Engineer: The target is an RNA polymerase sigma factor 70 region 4 type 2 domain-containing protein from Rhizobiaceae, possibly just one domain of it.

Target sequence: MSEDLSNDLVVLLGEDGFFALVEAHAGVRLYVPADPARSDLSSTIGNDAASRLAKSYPGGYIRVPLAREFRARRYVRDEMSNRDIARRLGLTESGVERLLKRARKSKPLGPRRKKDPRQIDMFDHPPD

Starting minibinder, 64 residues: NEDDEERQVEIEDTEVYIDLAINLIQYYERRMRQGESDEEDRRARRRLLRILRRLRRKLRRLRQ

Structure prediction before any mutation:
């Protein structure tokens, strides 16, 4: 599915770099300068991610994916409400519920990496 | 209607992923031609080719 490619993009850009990319530009076109140093792109996704993107997509426009499942997983890890997730992704709350159900079937969402005092399912953390 | 709009969003997002997959495949092929690739690059290219085939099949279904 399309989420399999998100994993390859995370390997290419790093999780934070890919997240910053899709947070800023999901669903729109983005110019990738051949030399991204000091570019707006570098300011948004970081120098390392921008350099790797420019090597893969030198000089030109790319279209940025919506990456809804990837983003939703991160928002849940950060304890974002379904209402706020819906606003961020351009979905209804029911759409978010269906997306998260689909995401859990393919890969557990896992606990938050930092602050999650309300996390009660200690067995959601999968072995890697 | 909403079903048609959601389907169109899915078509466009699938087209985006197809473009990205093609370009990543080309990136790994350039590394191979330049002698810079390793086994992980070759595995990634093979995986991307499988992903691209699935995406194209998905796109055909969405357009029906």
């Amino acid at each position: 599915m399309s989420e399999d490619l998100s994993n390859d993009l995370v390997v290419l850009l790093g999780e934070d770099g890919f997240f910053a990319l899709v947070e800023a530009h999901a669903g729109v076109r983005l110019y990738v300068p051949a030399d991204p140093a000091r570019s707006d792109l570098s300011s948004t996704i970081g120098n390392d991610a921008a350099s790797r993107l420019a090597k893969s997509y030198p000089g030109g426009y790319i279209r940025v994916p919506l990456a809804r499942e990837f983003r939703a997983r991160r928002y849940v890890r950060d304890e974002m409400s379904n209402r706020d997730i819906a606003r961020r992704l351009g979905l209804t709350e029911s759409g978010v519920e269906r997306l998260l159900k689909r995401a859990r079937k393919s890969k557990p969402l896992g606990p938050r990496r930092k602050k999650d005092p309300r996390q009660i399912d200690m067995f959601d953390h999968p072995p890697d | 209607n909403e079903d048609d709009e959601e389907r169109q969003v899915e078509i466009e997002d699938t087209e985006v992923y197809i473009d990205l997959a093609i370009n990543l495949i080309q990136y790994y092929e350039r590394r191979m031609r330049q002698g810079e690739s390793d086994e992980e690059d070759r595995r990634a290219r093979r995986r991307l080719l499988r992903i691209l085939r699935r995406l194209r099949r998905k796109l055909r279904r969405l357009r029906q």

How does this design sit?

Analyst: Every structure and binding outcome here is computed, not measured. The binder's first helix makes most of the interface, running from Asp13 at target Leu66 to Tyr27 at target Lys55 and Ser56. From its second helix, Arg47 and Arg54 form salt bridges with target Asp8 and Asp4, respectively.

Engineer: Round 1 changes the binder's valine 9 to leucine, arginine 30 to methionine and arginine 47 to glycine. What happens?

Analyst: Val9 grazes target Leu66 and Arg68, Arg30 grazes target Lys55, Ser56 and Pro58, and Arg47 pairs with target Asp8. The combination is predicted to impair binding. Leu9 settles against target Leu66 and Arg68, but Met30 and Gly47 make no lasting contact. The lost salt bridge or glycine's tendency to weaken helices could be responsible, though neither is isolated.

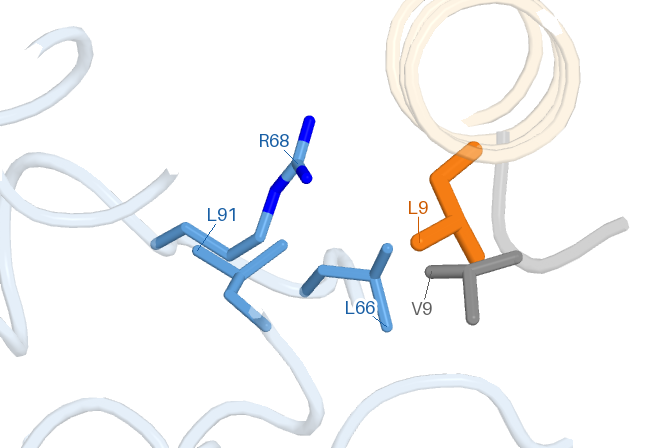
Valine 9 to leucine, with the old side chain gray, the new one orange, and target Leu66, Arg68 and Leu91 blue. Each close-up shows one of several predicted models, with close polar atoms joined by dashes; the discussion ignores those that don't recur across predictions.

Engineer: What about leucine 48 to arginine in round 2?

Analyst: Leu48, on the second helix, rests against target Asp8. Predicted binding is essentially unchanged, so the starting design stays. Arg48 adds a salt bridge to that aspartate, perhaps offset by binder Ala21 losing target Leu5.

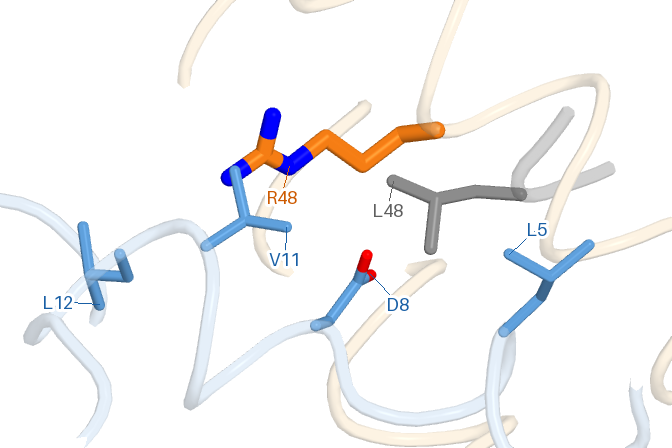
Leucine 48 to arginine, with target Leu5, Asp8, Val11 and Leu12.

Engineer: And round 3, aspartate 13 to leucine?

Analyst: Asp13 touches target Leu66 and hydrogen-bonds to its backbone. This substitution is predicted to impair binding severely. The binder has no reliable placement, plausibly because leucine cannot accept that hydrogen bond.

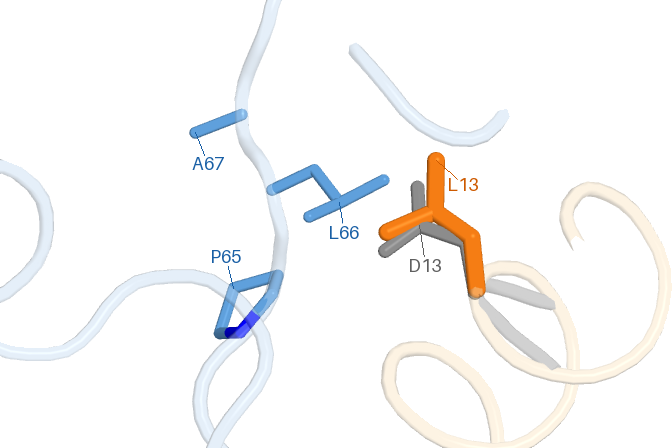
Aspartate 13 to leucine, overlaid on the earlier pose, with target Pro65, Leu66 and Ala67.

Engineer: Round 4 takes tyrosine 27 to isoleucine.

Analyst: The ring lies against target Lys55 and Ser56, and replacing it is predicted to impair binding. The binder shifts, and Ile27 keeps only the serine contact. The shorter, branched side chain probably covers this patch less well.

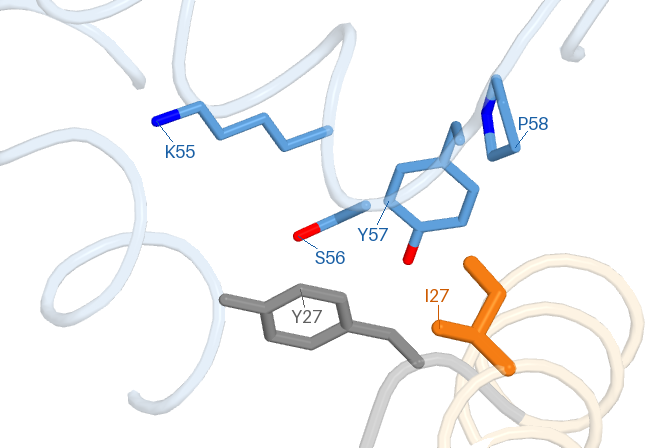
Tyrosine 27 to isoleucine, with target Lys55 through Pro58.

Engineer: How does aspartate 19 to tyrosine fare in round 5?

Analyst: Asp19, on the first helix, forms a salt bridge with target Arg63. The prediction is greatly impaired binding, with no dependable pose. Trading a complementary charge for a bulky neutral ring is the likely cost.

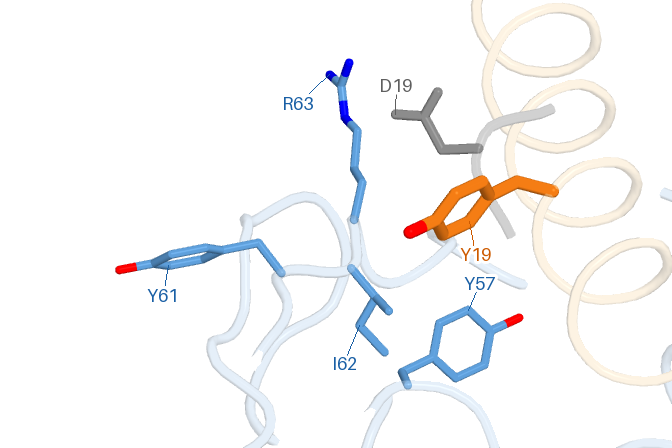
Aspartate 19 to tyrosine, with target Tyr57, Tyr61, Ile62 and Arg63.

Engineer: Round 6 is leucine 24 to tyrosine.

Analyst: Leu24, further along that helix, leans on target Tyr57. Tyrosine is predicted to impair binding sharply. The placement becomes uncertain; a larger side chain tipped with a hydroxyl may be hard to accommodate here.

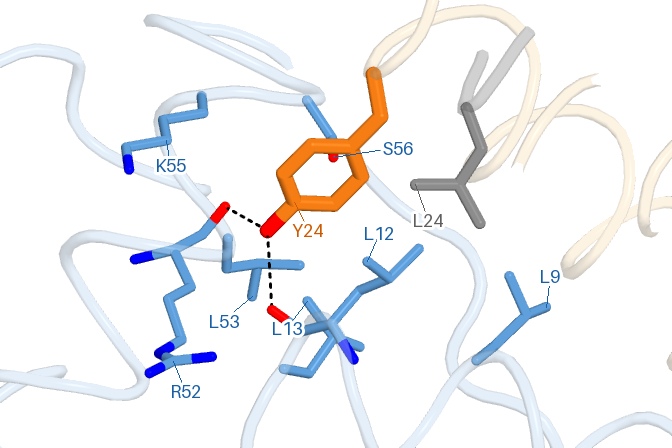
Leucine 24 to tyrosine, with target Leu9, Leu12, Leu13, Leu53 and Ser56.

Engineer: What does leucine 20 to alanine do in round 7?

Analyst: Leu20 nestles against target Tyr57 and Pro65, and its backbone hydrogen-bonds to that tyrosine. The substitution is predicted to impair binding badly. No convincing pose emerges, suggesting that alanine leaves too little hydrophobic surface at the center of the interface.

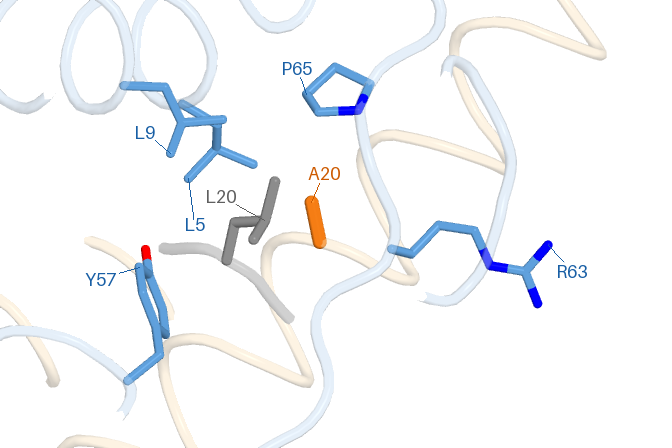
Leucine 20 to alanine, with target Leu5, Tyr57, Arg63 and Pro65.

Engineer: Round 8 changes aspartate 13 to tyrosine.

Analyst: This again replaces the side chain bonded to the backbone of target Leu66, and it is predicted to impair binding severely. The binder cannot be placed with confidence. A hydroxyl on a large ring seems a poor stand-in for a compact carboxylate.

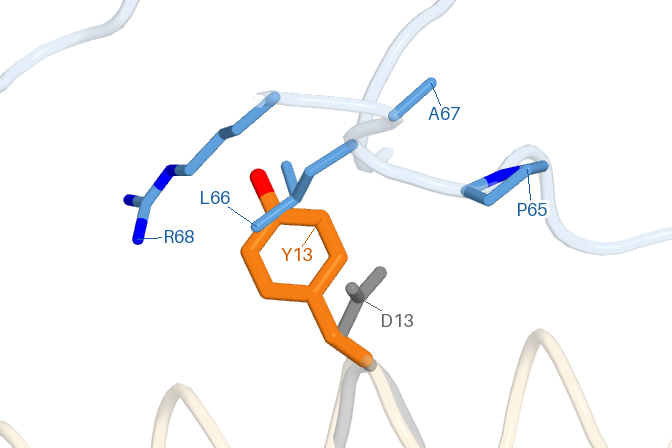
Aspartate 13 to tyrosine, overlaid on the earlier pose, with target Pro65 through Arg68.

Engineer: And lysine 58 to serine, in round 9?

Analyst: Lys58 sits on the second helix without a persistent target contact. Serine is predicted to impair binding. It touches target Met1, while the binder shifts and loses contacts, including the bridge from Asp19 to target Arg63. Those losses may outweigh gains such as binder Glu2 pairing with target Arg98.

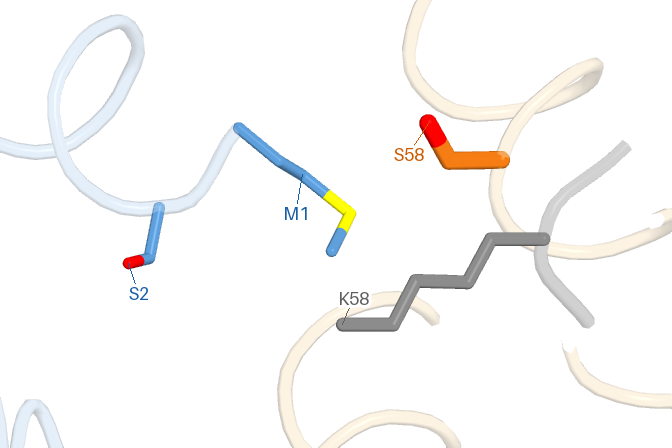
Lysine 58 to serine, with target Met1 and Ser2.

Engineer: Round 10 takes valine 16 to aspartate.

Analyst: Val16, on the first helix, lies across target Arg63, Val64 and Pro65. Binding is predicted to be heavily impaired, and the pose is unresolved. Burying a charge against this stretch probably costs more than the nearby arginine repays.

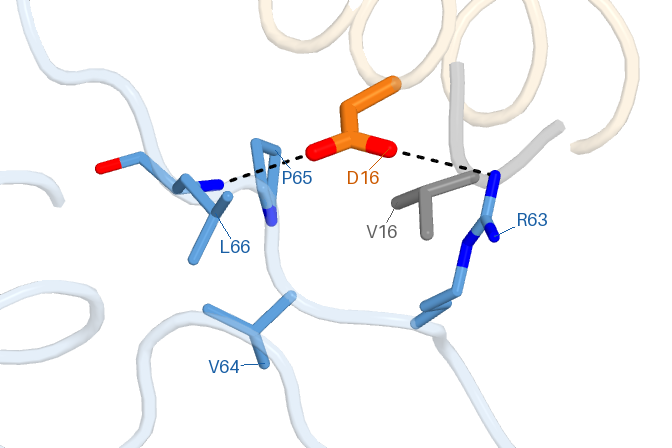
Valine 16 to aspartate, with target Arg63 through Leu66.

Engineer: What comes of lysine 58 to asparagine in round 11?

Analyst: The lysine has no regular partner on the target. This substitution is predicted to impair binding, leaving the start as the best design so far. Asn58 touches target Met1, and binder Leu24 loses target Tyr57. The contacts do not explain why lysine is preferred.

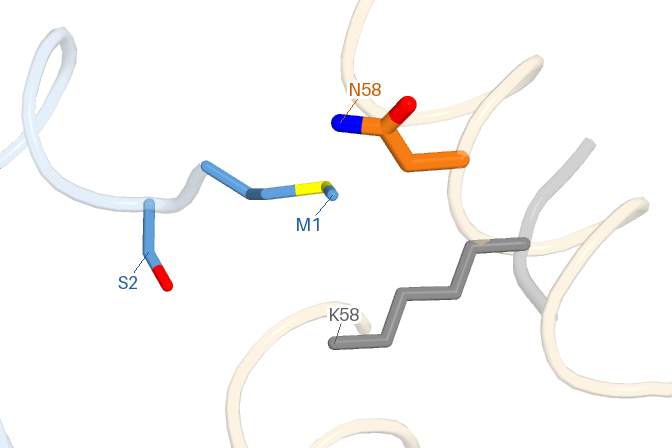
Lysine 58 to asparagine, with target Met1 and Ser2.

Engineer: Round 12 is leucine 24 to phenylalanine.

Analyst: Leu24 contacts target Tyr57. Phenylalanine is predicted to improve binding, making this the best design so far. Phe24 meets target Leu12 and Ser56 in a shifted pose. Binder Glu2 and Glu6 gain salt bridges to target Arg98 and Arg102, while binder Tyr17 leaves target Leu5 and Ser6. The contrast with tyrosine suggests that this spot accepts a ring but not its hydroxyl.

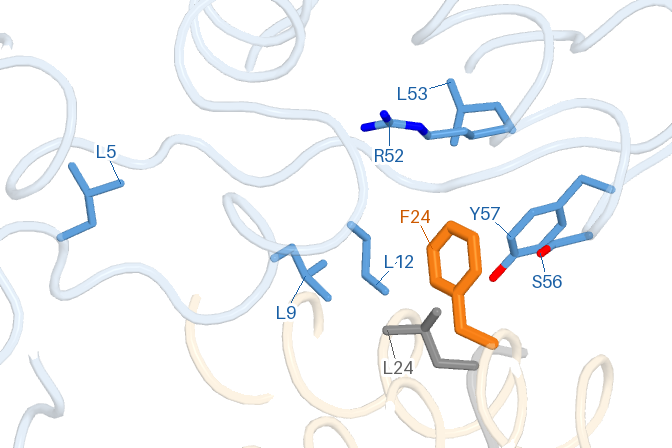
Leucine 24 to phenylalanine, with target Leu9, Leu12, Ser56 and Tyr57.

Engineer: With Phe24 carried forward, round 13 changes tyrosine 27 to phenylalanine.

Analyst: Tyr27 still rests on target Lys55 and Ser56. Removing its hydroxyl is predicted to impair binding. The pose shifts, but Phe27 touches the same residues, so the contacts offer no clear reason.

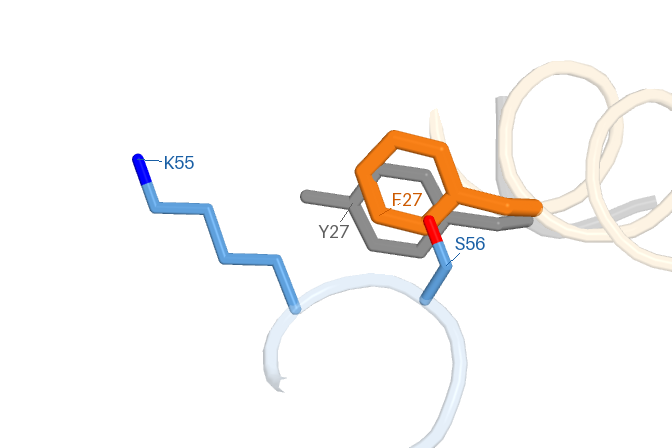
Tyrosine 27 to phenylalanine, with target Lys55 and Ser56.

Engineer: Round 14 combines aspartate 13 to methionine, tyrosine 17 to leucine and leucine 20 to histidine.

Analyst: Here Asp13 hydrogen-bonds to the backbone of target Leu66 and Ala67. Tyr17 touches target Leu9, Phe18, Pro65 and Ala67, and Leu20 touches target Leu9, Tyr57 and Pro65. Together the substitutions are predicted to impair binding greatly, leaving no trustworthy pose. That fits the earlier sensitivity of positions 13 and 20, but the blame cannot be divided.

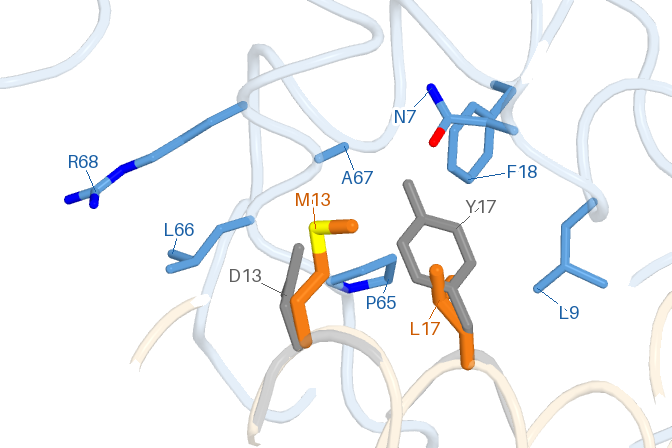
Tyrosine 17 to leucine and aspartate 13 to methionine, overlaid on the earlier pose, with target Leu9, Phe18 and Pro65 through Arg68.

Engineer: How about aspartate 13 to glutamate in round 15?

Analyst: Asp13 has those backbone hydrogen bonds and lies against target Pro65 and Leu66. Lengthening it is predicted to impair binding. Glu13 keeps these contacts, but the binder moves, losing the bridge from Glu6 to target Arg102 while Arg47 regains target Asp8. The extra length may leave the helix less well seated.

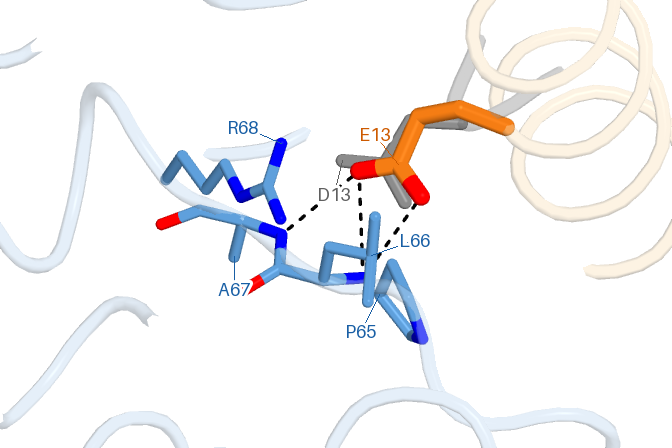
Aspartate 13 to glutamate, with target Pro65 through Arg68.

Engineer: Round 16 brings aspartate 3 to threonine, tyrosine 17 to glutamate and phenylalanine 24 to leucine.

Analyst: Asp3 only brushes target Arg98. Tyr17 sits against target Leu9, Phe18, Pro65 and Ala67, and Phe24 against target Leu12 and Ser56. The set is predicted to improve binding and becomes the best design so far.

The binder adopts a different pose. Thr3 has no stable contact, Leu24 only skims the target, and Glu17 touches target Leu5 while close to the like charge of target Asp4. These contacts do not explain the gain. It may come from the overall repositioning, and no single substitution can be credited.

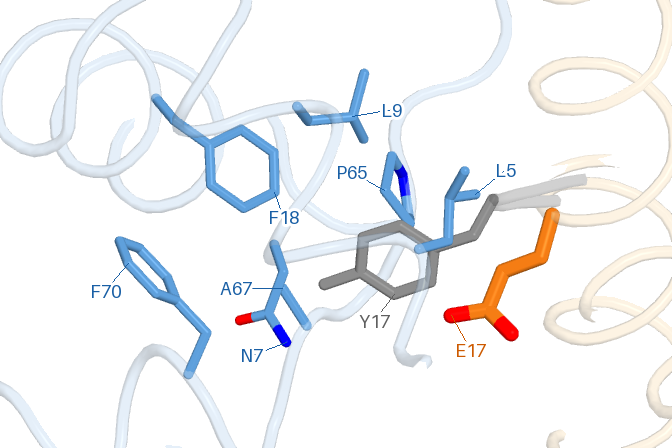
Tyrosine 17 to glutamate, with target Leu5, Leu9, Phe18, Pro65 and Ala67.

Engineer: On that design, round 17 changes tyrosine 27 to phenylalanine.

Analyst: Tyr27 again lies on target Lys55 and Ser56. This time the substitution is predicted to improve binding, and it is kept. Phe27 moves onto target Tyr57 and Pro58, which plausibly suit a nonpolar ring. Binder Glu2 gains a salt bridge to target Arg98 and binder Glu5 hydrogen-bonds to target Thr92, although binder Asp13 lets go of target Leu66. The contrast with round 13 suggests that the effect depends on the surrounding sequence and pose.

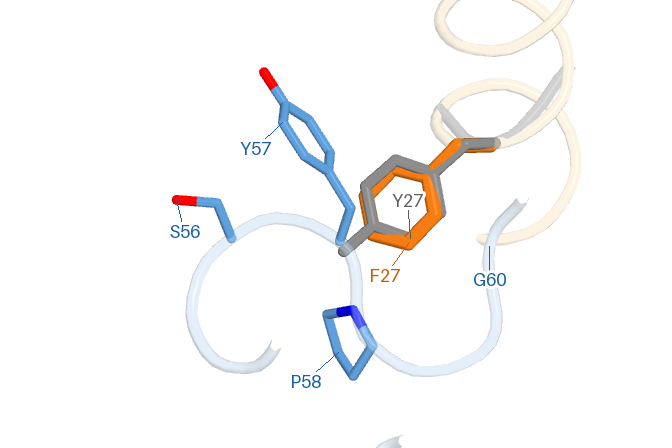
Tyrosine 27 to phenylalanine, with the old binder overlaid on the new pose beside target Ser56, Tyr57 and Pro58.

Engineer: Round 18 combines alanine 21 to aspartate, phenylalanine 27 to leucine and isoleucine 51 to arginine.

Analyst: Ala21 grazes target Leu5, Ile51 presses on it from the second helix, and Phe27 covers target Tyr57 and Pro58. This combination is predicted to impair binding severely. Asp21 still grazes that leucine and Arg51 still contacts it, while Leu27 keeps only target Tyr57. Binder Glu17 loses target Leu5, and binder Arg47 its bridge to target Asp8. Charges around a hydrophobic residue and the missing ring could both contribute.

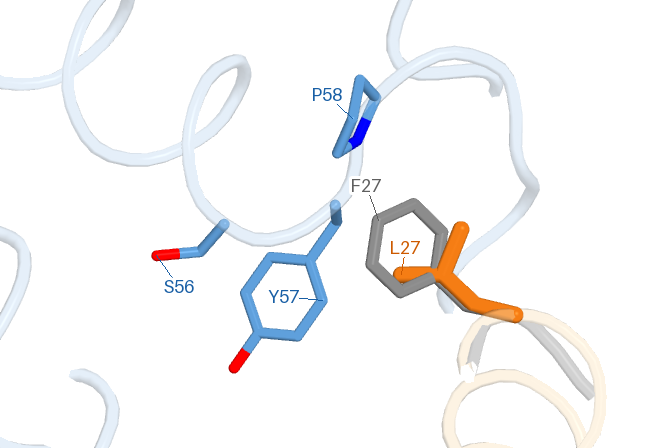
Phenylalanine 27 to leucine, with the old binder overlaid on the new pose beside target Ser56, Tyr57 and Pro58.

Engineer: Which design is best overall?

Analyst: The one from round 17, which has a confidently modelled interface and is predicted to bind far better than the start. It carries aspartate 3 to threonine, tyrosine 17 to glutamate and tyrosine 27 to phenylalanine, with position 24 back at leucine.

Final sequence: NETDEERQVEIEDTEVEIDLAINLIQFYERRMRQGESDEEDRRARRRLLRILRRLRRKLRRLRQ

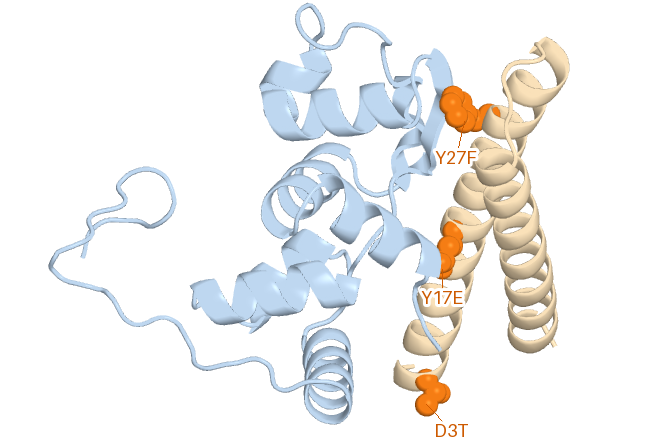
The final complex, with the target pale blue, the binder pale orange and side chains that differ from the start as orange spheres.

Engineer: So what does this target want from a binder?

Analyst: The predictions favor a first helix that begins acidic and continues with a largely hydrophobic face. In the final model, binder Glu2, Glu5 and Glu6 pair with target Arg98, and Glu6 also with target Arg102. Binder Glu12 and Asp13 pair with target Arg68, and binder Asp19 with target Arg63. Aspartate is favored over every replacement tried at 13, though those comparisons come from earlier poses.

On the hydrophobic face, the predictions favor Val16 against target Arg63 and Leu66, Leu20 among target Leu5, Ile62 and Pro65, and a nonpolar residue at 24. Position 27 suits an aromatic ring, in the final pose phenylalanine against target Tyr57 and Pro58. Binder Asn23 adds a hydrogen bond to the backbone of target Arg63. Binder Glu17 and Ile51 cover target Leu5, while binder Arg47 and Arg54 meet target Asp8 and Asp4.

The predictions disfavor large neutral residues at binder positions 13 and 19, aspartate at 16, alanine at 20, tyrosine at 24, and serine or asparagine at 58. Less certainly, they also argue against adding charges at 21 and 51, beside target Leu5.